# Designing a minibinder against gamma-glutamylcyclotransferase

The target is a gamma-glutamylcyclotransferase from an unclassified Anderseniella, possibly just one domain of the protein. The binder is a helical miniprotein of 74 residues. The structures are models, so every effect on binding described here is a prediction rather than a measurement.

Target sequence: MHTSLYFAYGSNLLSTRLTARCPSARVVGVAMTAGWTVSFTKPGGDGSGKAGLVQRKGAVQPGVVYELAADDMPVLDRIEGLGHGYTRDDDFQVTMVGDGNLISTATYMPQRHDHALIPFDWYLALCIAGATENRFDPQVLAAFKAVAFKPDTEDHRPARQAGIQALQDAGHDDWQAIF

Starting binder: LVRRRRADLSREEILEELERIAEELAERTAGASYREVQEALVEVFDRMYENGFTAEEPEYMLFLFRRARKRRRR

A model of the two together, with the target as the first chain:
Amino acid sequence: MHTSLYFAYGSNLLSTRLTARCPSARVVGVAMTAGWTVSFTKPGGDGSGKAGLVQRKGAVQPGVVYELAADDMPVLDRIEGLGHGYTRDDDFQVTMVGDGNLISTATYMPQRHDHALIPFDWYLALCIAGATENRFDPQVLAAFKAVAFKPDTEDHRPARQAGIQALQDAGHDDWQAIF
Amino acid sequence: LVRRRRADLSREEILEELERIAEELAERTAGASYREVQEALVEVFDRMYENGFTAEEPEYMLFLFRRARKRRRR
Repeated sequence: MHTSLYFAYGSNLLSTRLTARCPSARVVGVAMTAGWTVSFTKPGGDGSGKAGLVQRKGAVQPGVVYELAADDMPVLDRIEGLGHGYTRDDDFQVTMVGDGNLISTATYMPQRHDHALIPFDWYLALCIAGATENRFDPQVLAAFKAVAFKPDTEDHRPARQAGIQALQDAGHDDWQAIF
Repeated sequence: LVRRRRADLSREEILEELERIAEELAERTAGASYREVQEALVEVFDRMYENGFTAEEPEYMLFLFRRARKRRRR
């Protein structure tokens, strides 16, 4: 089976979130990308901001590299809305924390940013949970926790239900306590 | 599988349609290889986008689909 390397920096930092989307996904390790940071300003179809990479001179952004079956990549593309808010960079270079190796990965790049947007509470919780699971440095975790967010008052929103399920599957039964 | 436009559906009808699509897809892909299942999902997602569904709705349909497949494997 052919595989792809995928660099996650947002809600897919949480392994239960990604494996629900792509059952073949397996964590390779934490990686760093120089010259980038995460902003929650990529427009979502629901009026919220989603995670997107923004170029920032001097910044270093941690994320997680996953290995997944190549057959899962077109599915992930559709879930991420490729061509409808994100593009995919198939040669995004990251440095693995453990061995310092520079590797090429696929990652999703926002087509645009709207700086008035903020994430929903459950979406930010996914990012915080993923950063915690992967033991990101306390300063990075604190940066995620400092992000302004808004409650999602639509309790039955399908994406909210799926996100909360991933949080609970990872042991966050009271997911709002993560803040 | 995708026969209705999102613009023609109420919120409750959207959820019903996602469930219907998920169940029908689980039935059609019974016994299919991993590759065949992923190809079928891509086709359904593309048609959902053509009918005005947003990225979050195909994702929830996927969640329902995986749950339906677990039930059928019992």

The site centers on a target helix running from Asp71 to Glu80, with acidic residues at its start, then Pro74, Val75, Arg78 and Ile79. Nearby lie the target's Arg17, Arg21 and Pro23, a loop carrying Gly45 and Asp46, and a helical stretch beginning at Pro158. The starting binder lays helix 2 along the central helix and helix 3 across Ile79, Arg21 and Pro158, while helix 1 reaches Glu154 and Pro158.

Each variant is made from the current lead, the best design so far, and compared with it.

## Tyr34→Asp

Tyr34→Asp, in binder helix 2, gives a large predicted loss. The tyrosine packs against target Asp72 and hydrogen-bonds to it, whereas aspartate makes no lasting contact. Binder Arg35 and Val42 also lose packing, and binder Glu59 loses a salt bridge. A short, negative side chain probably suits this acidic patch poorly.

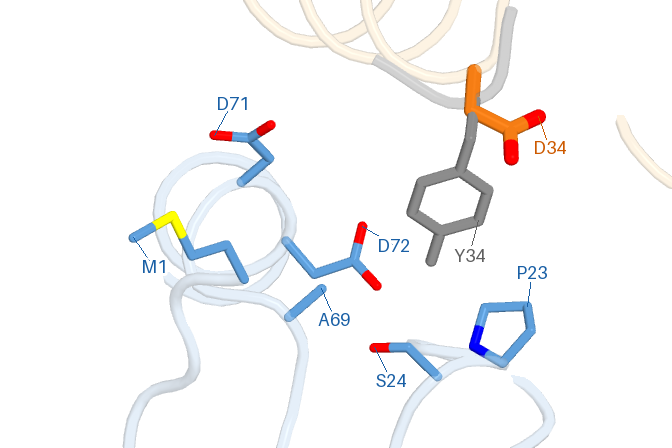
Tyr34→Asp near target Pro23, Asp71 and Asp72, with the old side chain gray, the new one orange and target residues blue. Only one of the repeated predictions is pictured each time, with dashes for its possible hydrogen bonds; the description keeps to bonds found in a majority of the models.

## Glu59→Asp

With Glu59→Asp in helix 3, the modelled interface improves. Glutamate forms salt bridges with target Arg17 and Arg21. Aspartate keeps only the Arg21 bridge, still packs against target Ile79, and is accompanied by a new hydrogen bond from binder Glu56 to the backbone of target Gly45. The shorter acid may let the helix seat better, even at the cost of a salt bridge. This variant becomes the current lead.

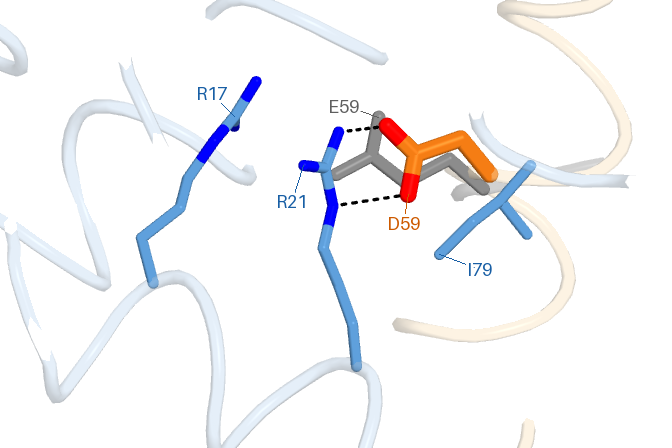
Glu59→Asp beside target Arg17, Arg21 and Ile79.

## Ala32→Met

Ala32→Met leaves the prediction essentially unchanged. Neither side chain at this binder loop position is in steady contact with the target, and the mutation is not kept.

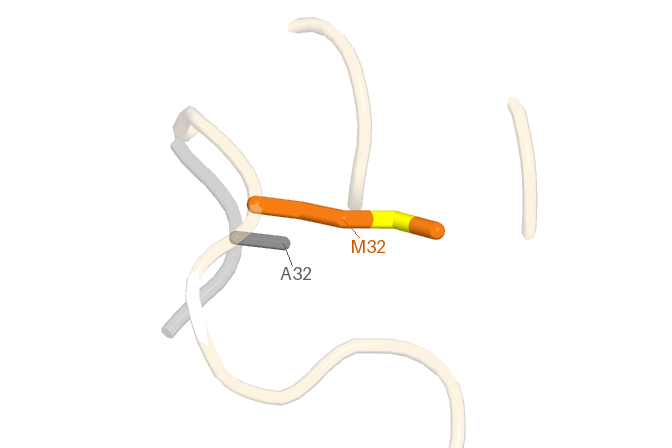
Ala32→Met, with no target residue near enough to draw.

## Asp59→Gln and Phe63→Trp

Together, Asp59→Gln and Phe63→Trp in helix 3 produce a predicted loss. Neutral glutamine gives up the salt bridge to target Arg21 and hydrogen-bonds to the backbone of target Ile79. Tryptophan keeps the phenylalanine's contact with target Ala162 but not with Gln165, and binder Gln38 loses its hydrogen bond to target Asp72. The missing charge is a plausible cause, though either mutation could be responsible.

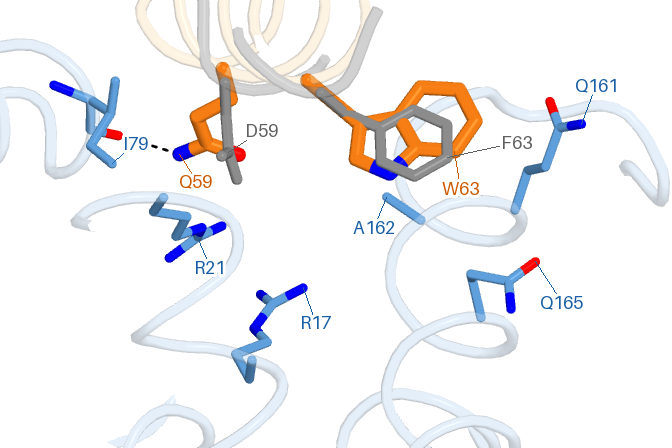
Asp59→Gln and Phe63→Trp among target Arg21, Ile79, Ala162 and Gln165.

## Pro58→Glu

The modelled interface deteriorates sharply with Pro58→Glu in helix 3. Proline only grazes target Ile79, while glutamate forms a salt bridge with target Arg78, and the backbone of binder Phe45 gains a hydrogen bond to that arginine. However, binder Val42 and Phe45 lose packing on target Val75 and Ile79, and binder Gln38 loses its bond to target Asp72. The new charge pair seems to come at the expense of helix 2's fit.

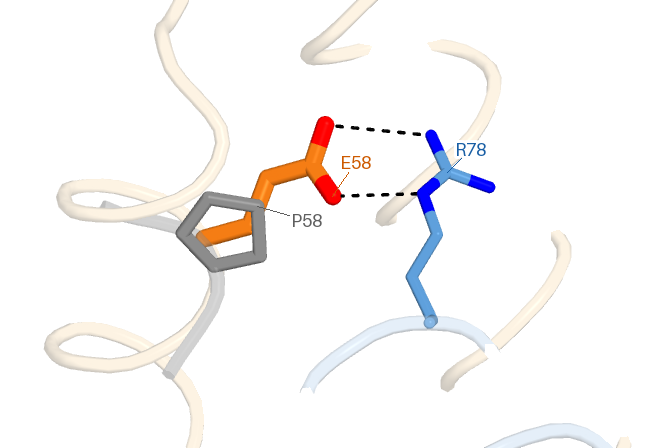
Pro58→Glu next to target Arg78.

## Asp46→Glu

Asp46→Glu, in helix 2, brings a predicted loss. Both acids form a salt bridge with target Arg78, so the contacts do not explain the difference. The longer, more flexible side chain may simply hold that pairing less well.

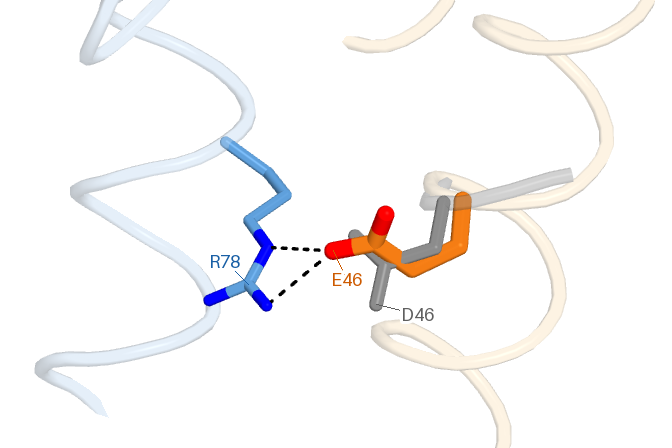
Asp46→Glu next to target Arg78.

## Arg35→Trp and Asp59→Glu

Combining Arg35→Trp with Asp59→Glu causes a large predicted loss. Tryptophan in helix 2 packs against target Asp71 as arginine does, and glutamate restores the salt bridge to target Arg17. Glutamate is already the less favored acid here, but the size of the drop suggests an added cost from removing a positive charge beside target Asp71.

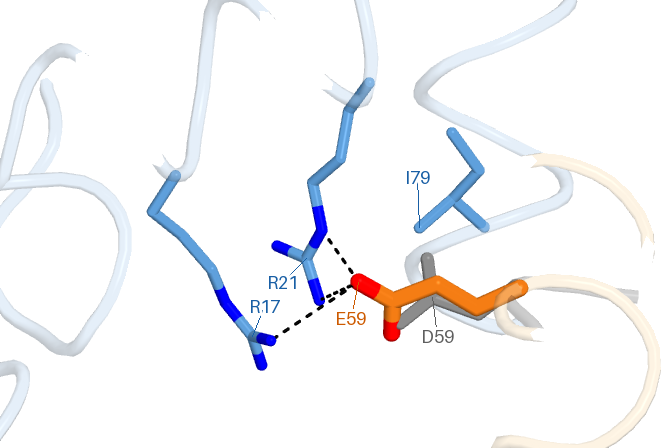
Asp59→Glu with target Arg17, Arg21 and Ile79.

## Ala55→Ile and Tyr60→Leu

Ala55→Ile and Tyr60→Leu, both in helix 3, make the modelled interface deteriorate markedly. Alanine just brushes target residues 79 to 81, whereas isoleucine packs against Gly81 and His84. Leucine keeps the tyrosine's contact with target Pro158 but cannot hydrogen-bond to Gln161, and binder Phe63 leaves target Gln165. Added bulk at 55 or lost polarity at 60 could be the cause.

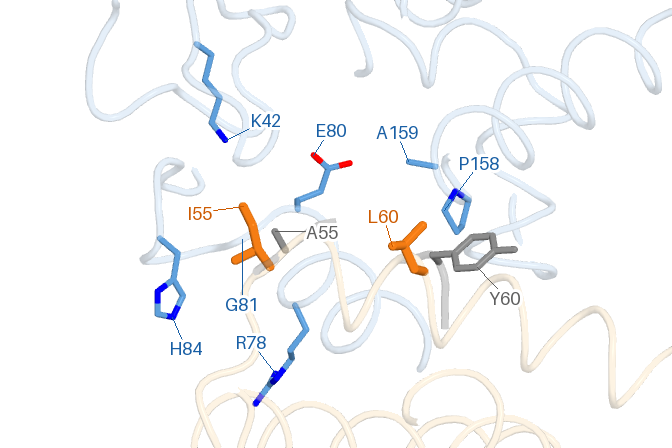
Ala55→Ile and Tyr60→Leu near target Gly81, His84 and Pro158.

## Tyr34→Phe and Leu62→Gln

A large predicted loss follows Tyr34→Phe with Leu62→Gln, and the binder can no longer be placed reliably on the target. Phenylalanine lacks the hydroxyl that bonds to target Asp72. Glutamine puts a polar group in helix 3 where leucine packs against target Arg21 and Ile79. Either change might undo an anchor.

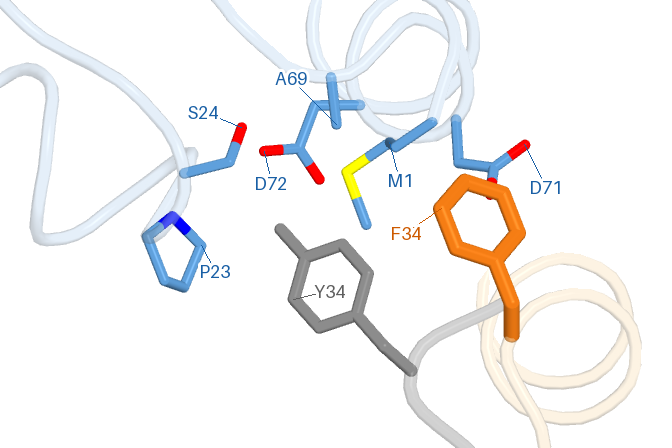
Tyr34→Phe, with the variant overlaid on the earlier design's pose, near target Pro23, Asp71 and Asp72.

## Tyr49→Ala and Asp59→Tyr

Pairing Tyr49→Ala with Asp59→Tyr also gives a large predicted loss. Alanine in helix 2 forfeits the tyrosine's packing on target Arg78 and His84 and its hydrogen bond to the Arg78 backbone. The new Tyr59 hydrogen-bonds to target Arg17 and packs more widely, but has no charge to pair with Arg21. Binder Arg11 and Glu56 lose their bonds to target Glu154 and Gly45, hinting that the disturbance spreads.

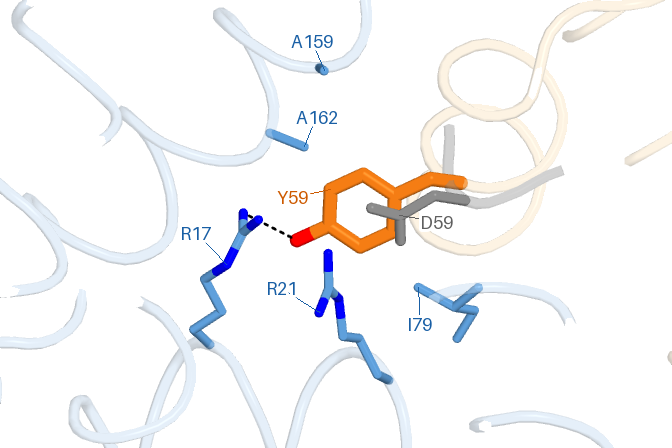
Asp59→Tyr among target Arg17, Arg21, Ile79 and Ala162.

## Val42→Met and Arg66→Tyr

Under Val42→Met and Arg66→Tyr, the modelled interface deteriorates greatly. Methionine extends the valine's packing from target Pro74 and Val75 to Arg78. Tyrosine lies against target Arg21 and Pro23 but loses the arginine's hydrogen bond to the Arg21 backbone. Helix 3 gains packing elsewhere, while binder Arg35, Gln38 and Phe45 in helix 2 lose some, suggesting that the binder rocks away from the target's central helix.

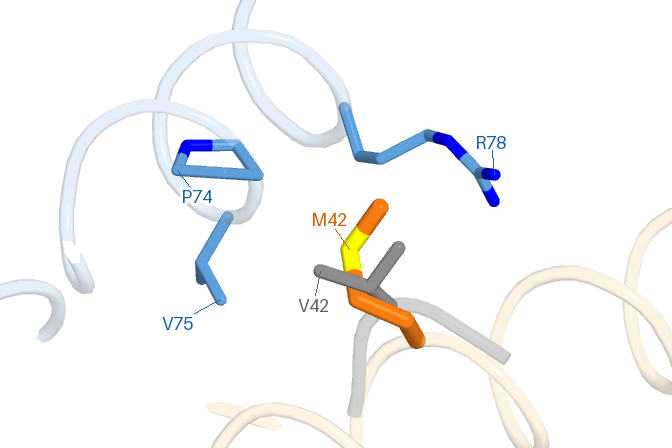
Val42→Met against target Pro74, Val75 and Arg78.

## Phe45→Met and Tyr60→Asp

Phe45→Met with Tyr60→Asp yields a predicted gain. Methionine preserves the packing on target Arg78 and Ile79 with a more flexible side chain. Aspartate stays against target Pro158 and trades the hydrogen bond to Gln161 for one to the backbone of Ala159, near the start of a helix, where acids are often favorable.

Binder Val42, Glu56 and Phe63 pick up contacts, while binder Tyr34, Leu41 and Phe63 give up others. Neither mutation can take the credit alone, and both enter the current lead.

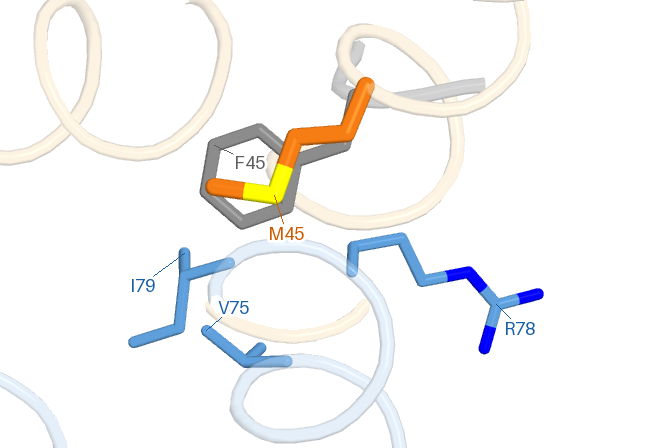
Phe45→Met against target Val75, Arg78 and Ile79.

## Gln38→Arg and Tyr49→Arg

Gln38→Arg and Tyr49→Arg in helix 2 result in a predicted loss. Glutamine hydrogen-bonds to target Asp72, whereas Arg38 forms salt bridges with both Asp71 and Asp72. Arg49 keeps the tyrosine's bond to the backbone of target Arg78 but no longer packs against that residue, and binder Val42 loses target Val75. The added salt bridges apparently do not make up for the lost packing.

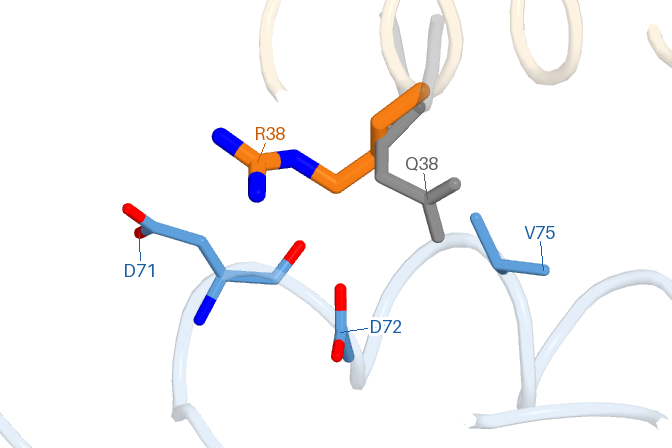
Gln38→Arg with target Asp71, Asp72 and Val75.

## Glu56→Lys, Arg66→Asp and Arg67→Lys

The helix 3 combination of Glu56→Lys, Arg66→Asp and Arg67→Lys gives a large predicted loss, and the binder docks differently. Gone are the hydrogen bonds from binder Glu56 to target Gly45, from Arg66 to the backbone of target Ala20 and Arg21, and from Arg67 to target Gln161. Neither lysine finds a lasting partner, and the aspartate only skims target Leu102. These polar contacts may collectively set the binder's orientation.

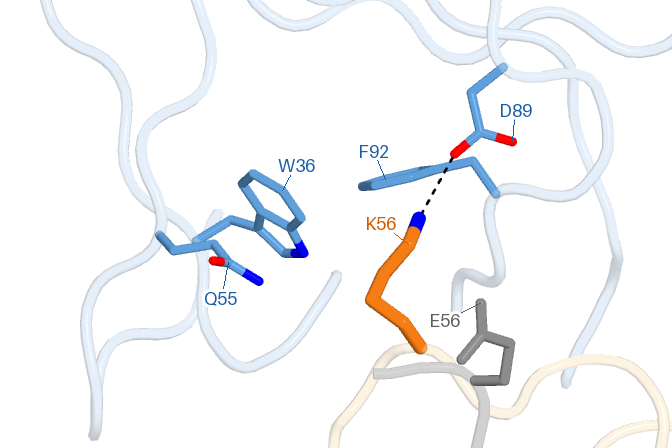
Glu56→Lys, with the old binder overlaid on the new pose, near target Trp36, Gln55, Asp89 and Phe92.

## Val42→Trp and Glu56→Ala

The modelled interface deteriorates severely with Val42→Trp and Glu56→Ala. Tryptophan touches the same target residues as valine (Pro74, Val75 and Arg78), so its bulk finds no new partner. Alanine loses the glutamate's hold on target Gly44 and Gly45, though it also removes a like charge near target Asp46. Binder Tyr49 and Arg67 lose contacts too. Crowding, a lost hydrogen bond or both could account for this.

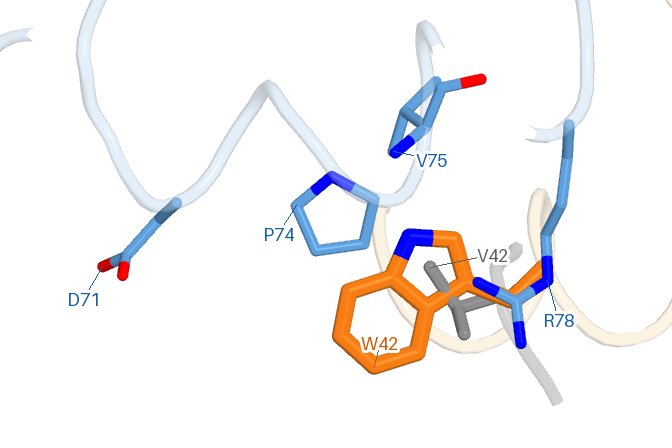
Val42→Trp against target Pro74, Val75 and Arg78.

## Arg35→Gln, Leu41→Val and Leu62→Ser

Arg35→Gln, Leu41→Val and Leu62→Ser together cause a large predicted loss, leaving no dependable binding pose. The mutations remove a salt bridge to target Asp71, shorten a side chain that grazes target Val75, and take away the leucine resting on target Arg21 and Ile79. Both variants with a polar residue at 62 lack a reliable pose, which points to that leucine without isolating it.

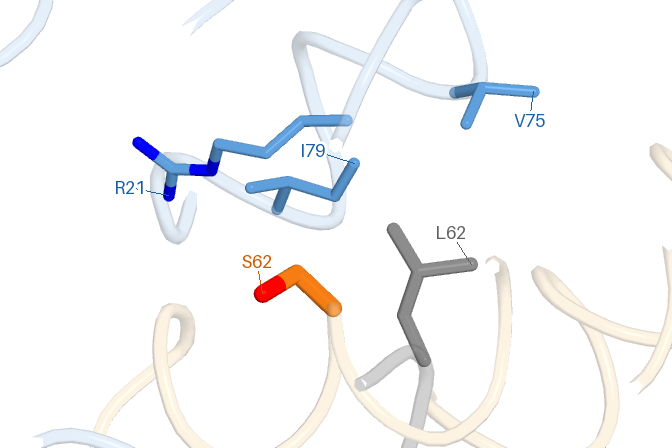
Leu62→Ser near target Arg21, Val75 and Ile79.

## Glu19→His

No appreciable change is predicted for Glu19→His. This helix 1 position has no lasting contact with the target before or after, and the current lead stands.

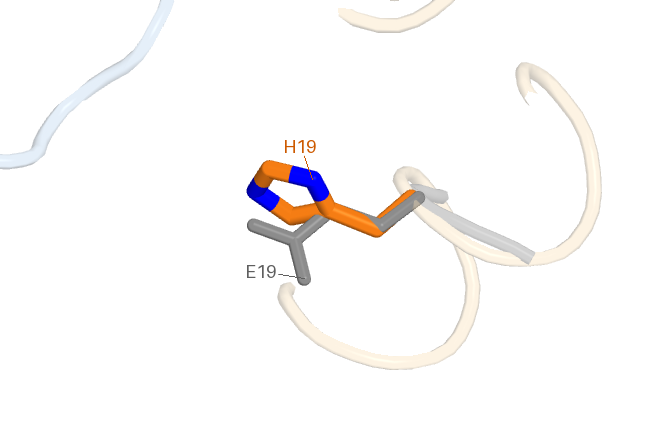
Glu19→His, with no target residue in drawing range.

## Leu1→Met, Pro58→Leu and Phe63→Met

With Leu1→Met, Pro58→Leu and Phe63→Met, the modelled interface improves. Position 1 stays clear of the target. Leu58 packs against target Arg78, which proline only brushes, and unlike the earlier glutamate it adds no charge. Met63 keeps target Pro158 and Ala162 and exchanges Gln161 for Arg21.

Binder Arg11, Tyr34 and Leu41 also gain packing. A closer nonpolar fit is a plausible explanation, though the contributions cannot be separated. All three mutations are carried forward.

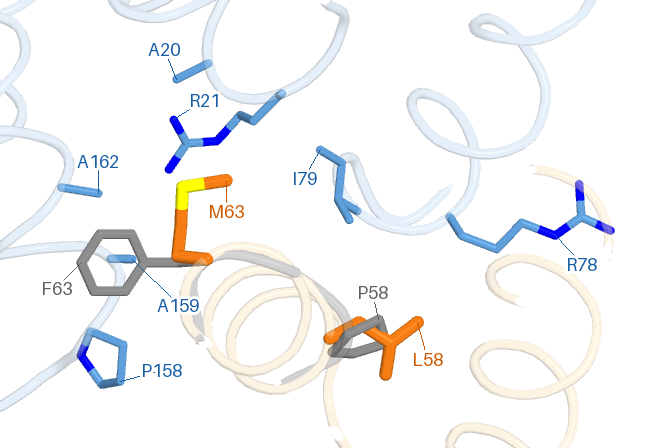
Phe63→Met and Pro58→Leu among target Arg21, Arg78, Ile79, Pro158 and Ala162.

## The resulting design

The best design carries Leu1→Met, Phe45→Met, Pro58→Leu, Glu59→Asp, Tyr60→Asp and Phe63→Met. It shows a large predicted gain over the start, and its interface is modelled with confidence.

Final binder: MVRRRRADLSREEILEELERIAEELAERTAGASYREVQEALVEVMDRMYENGFTAEELDDMLMLFRRARKRRRR

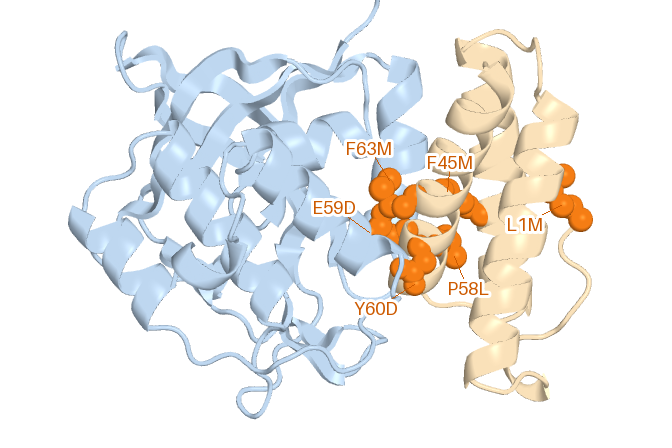
The whole final complex, with the target pale blue, the binder pale orange and side chains that differ from the start as orange spheres.

## What this target wants from a binder

The predictions favor moderately sized nonpolar side chains over target Val75, Arg78 and Ile79, supplied by binder Val42, Met45, Leu58 and Leu62, with Met63 reaching toward target Pro158. They also favor short acids: binder Asp59 for target Arg21, Asp46 for target Arg78, and Asp60 at the backbone of target Ala159. The support for Asp59 and Asp46 comes from single mutations, while the other preferences rest on combined changes.

Around this core, the models favor keeping binder Tyr34, Arg35 and Gln38 at the target's acidic Asp71 and Asp72, and binder Tyr49 against target Arg78 and His84. Binder Glu56 and Arg66 hold the edges through hydrogen bonds to the target backbone.

The predictions disfavor an acid at binder position 34 or 58 and a longer side chain at 46 or 59. Less certainly, they disfavor bulk at 42 and a polar residue at 62. Changes away from the target, at 19 and 32, make little difference, and an extra salt bridge is no guarantee of a predicted gain, especially when nearby packing is lost.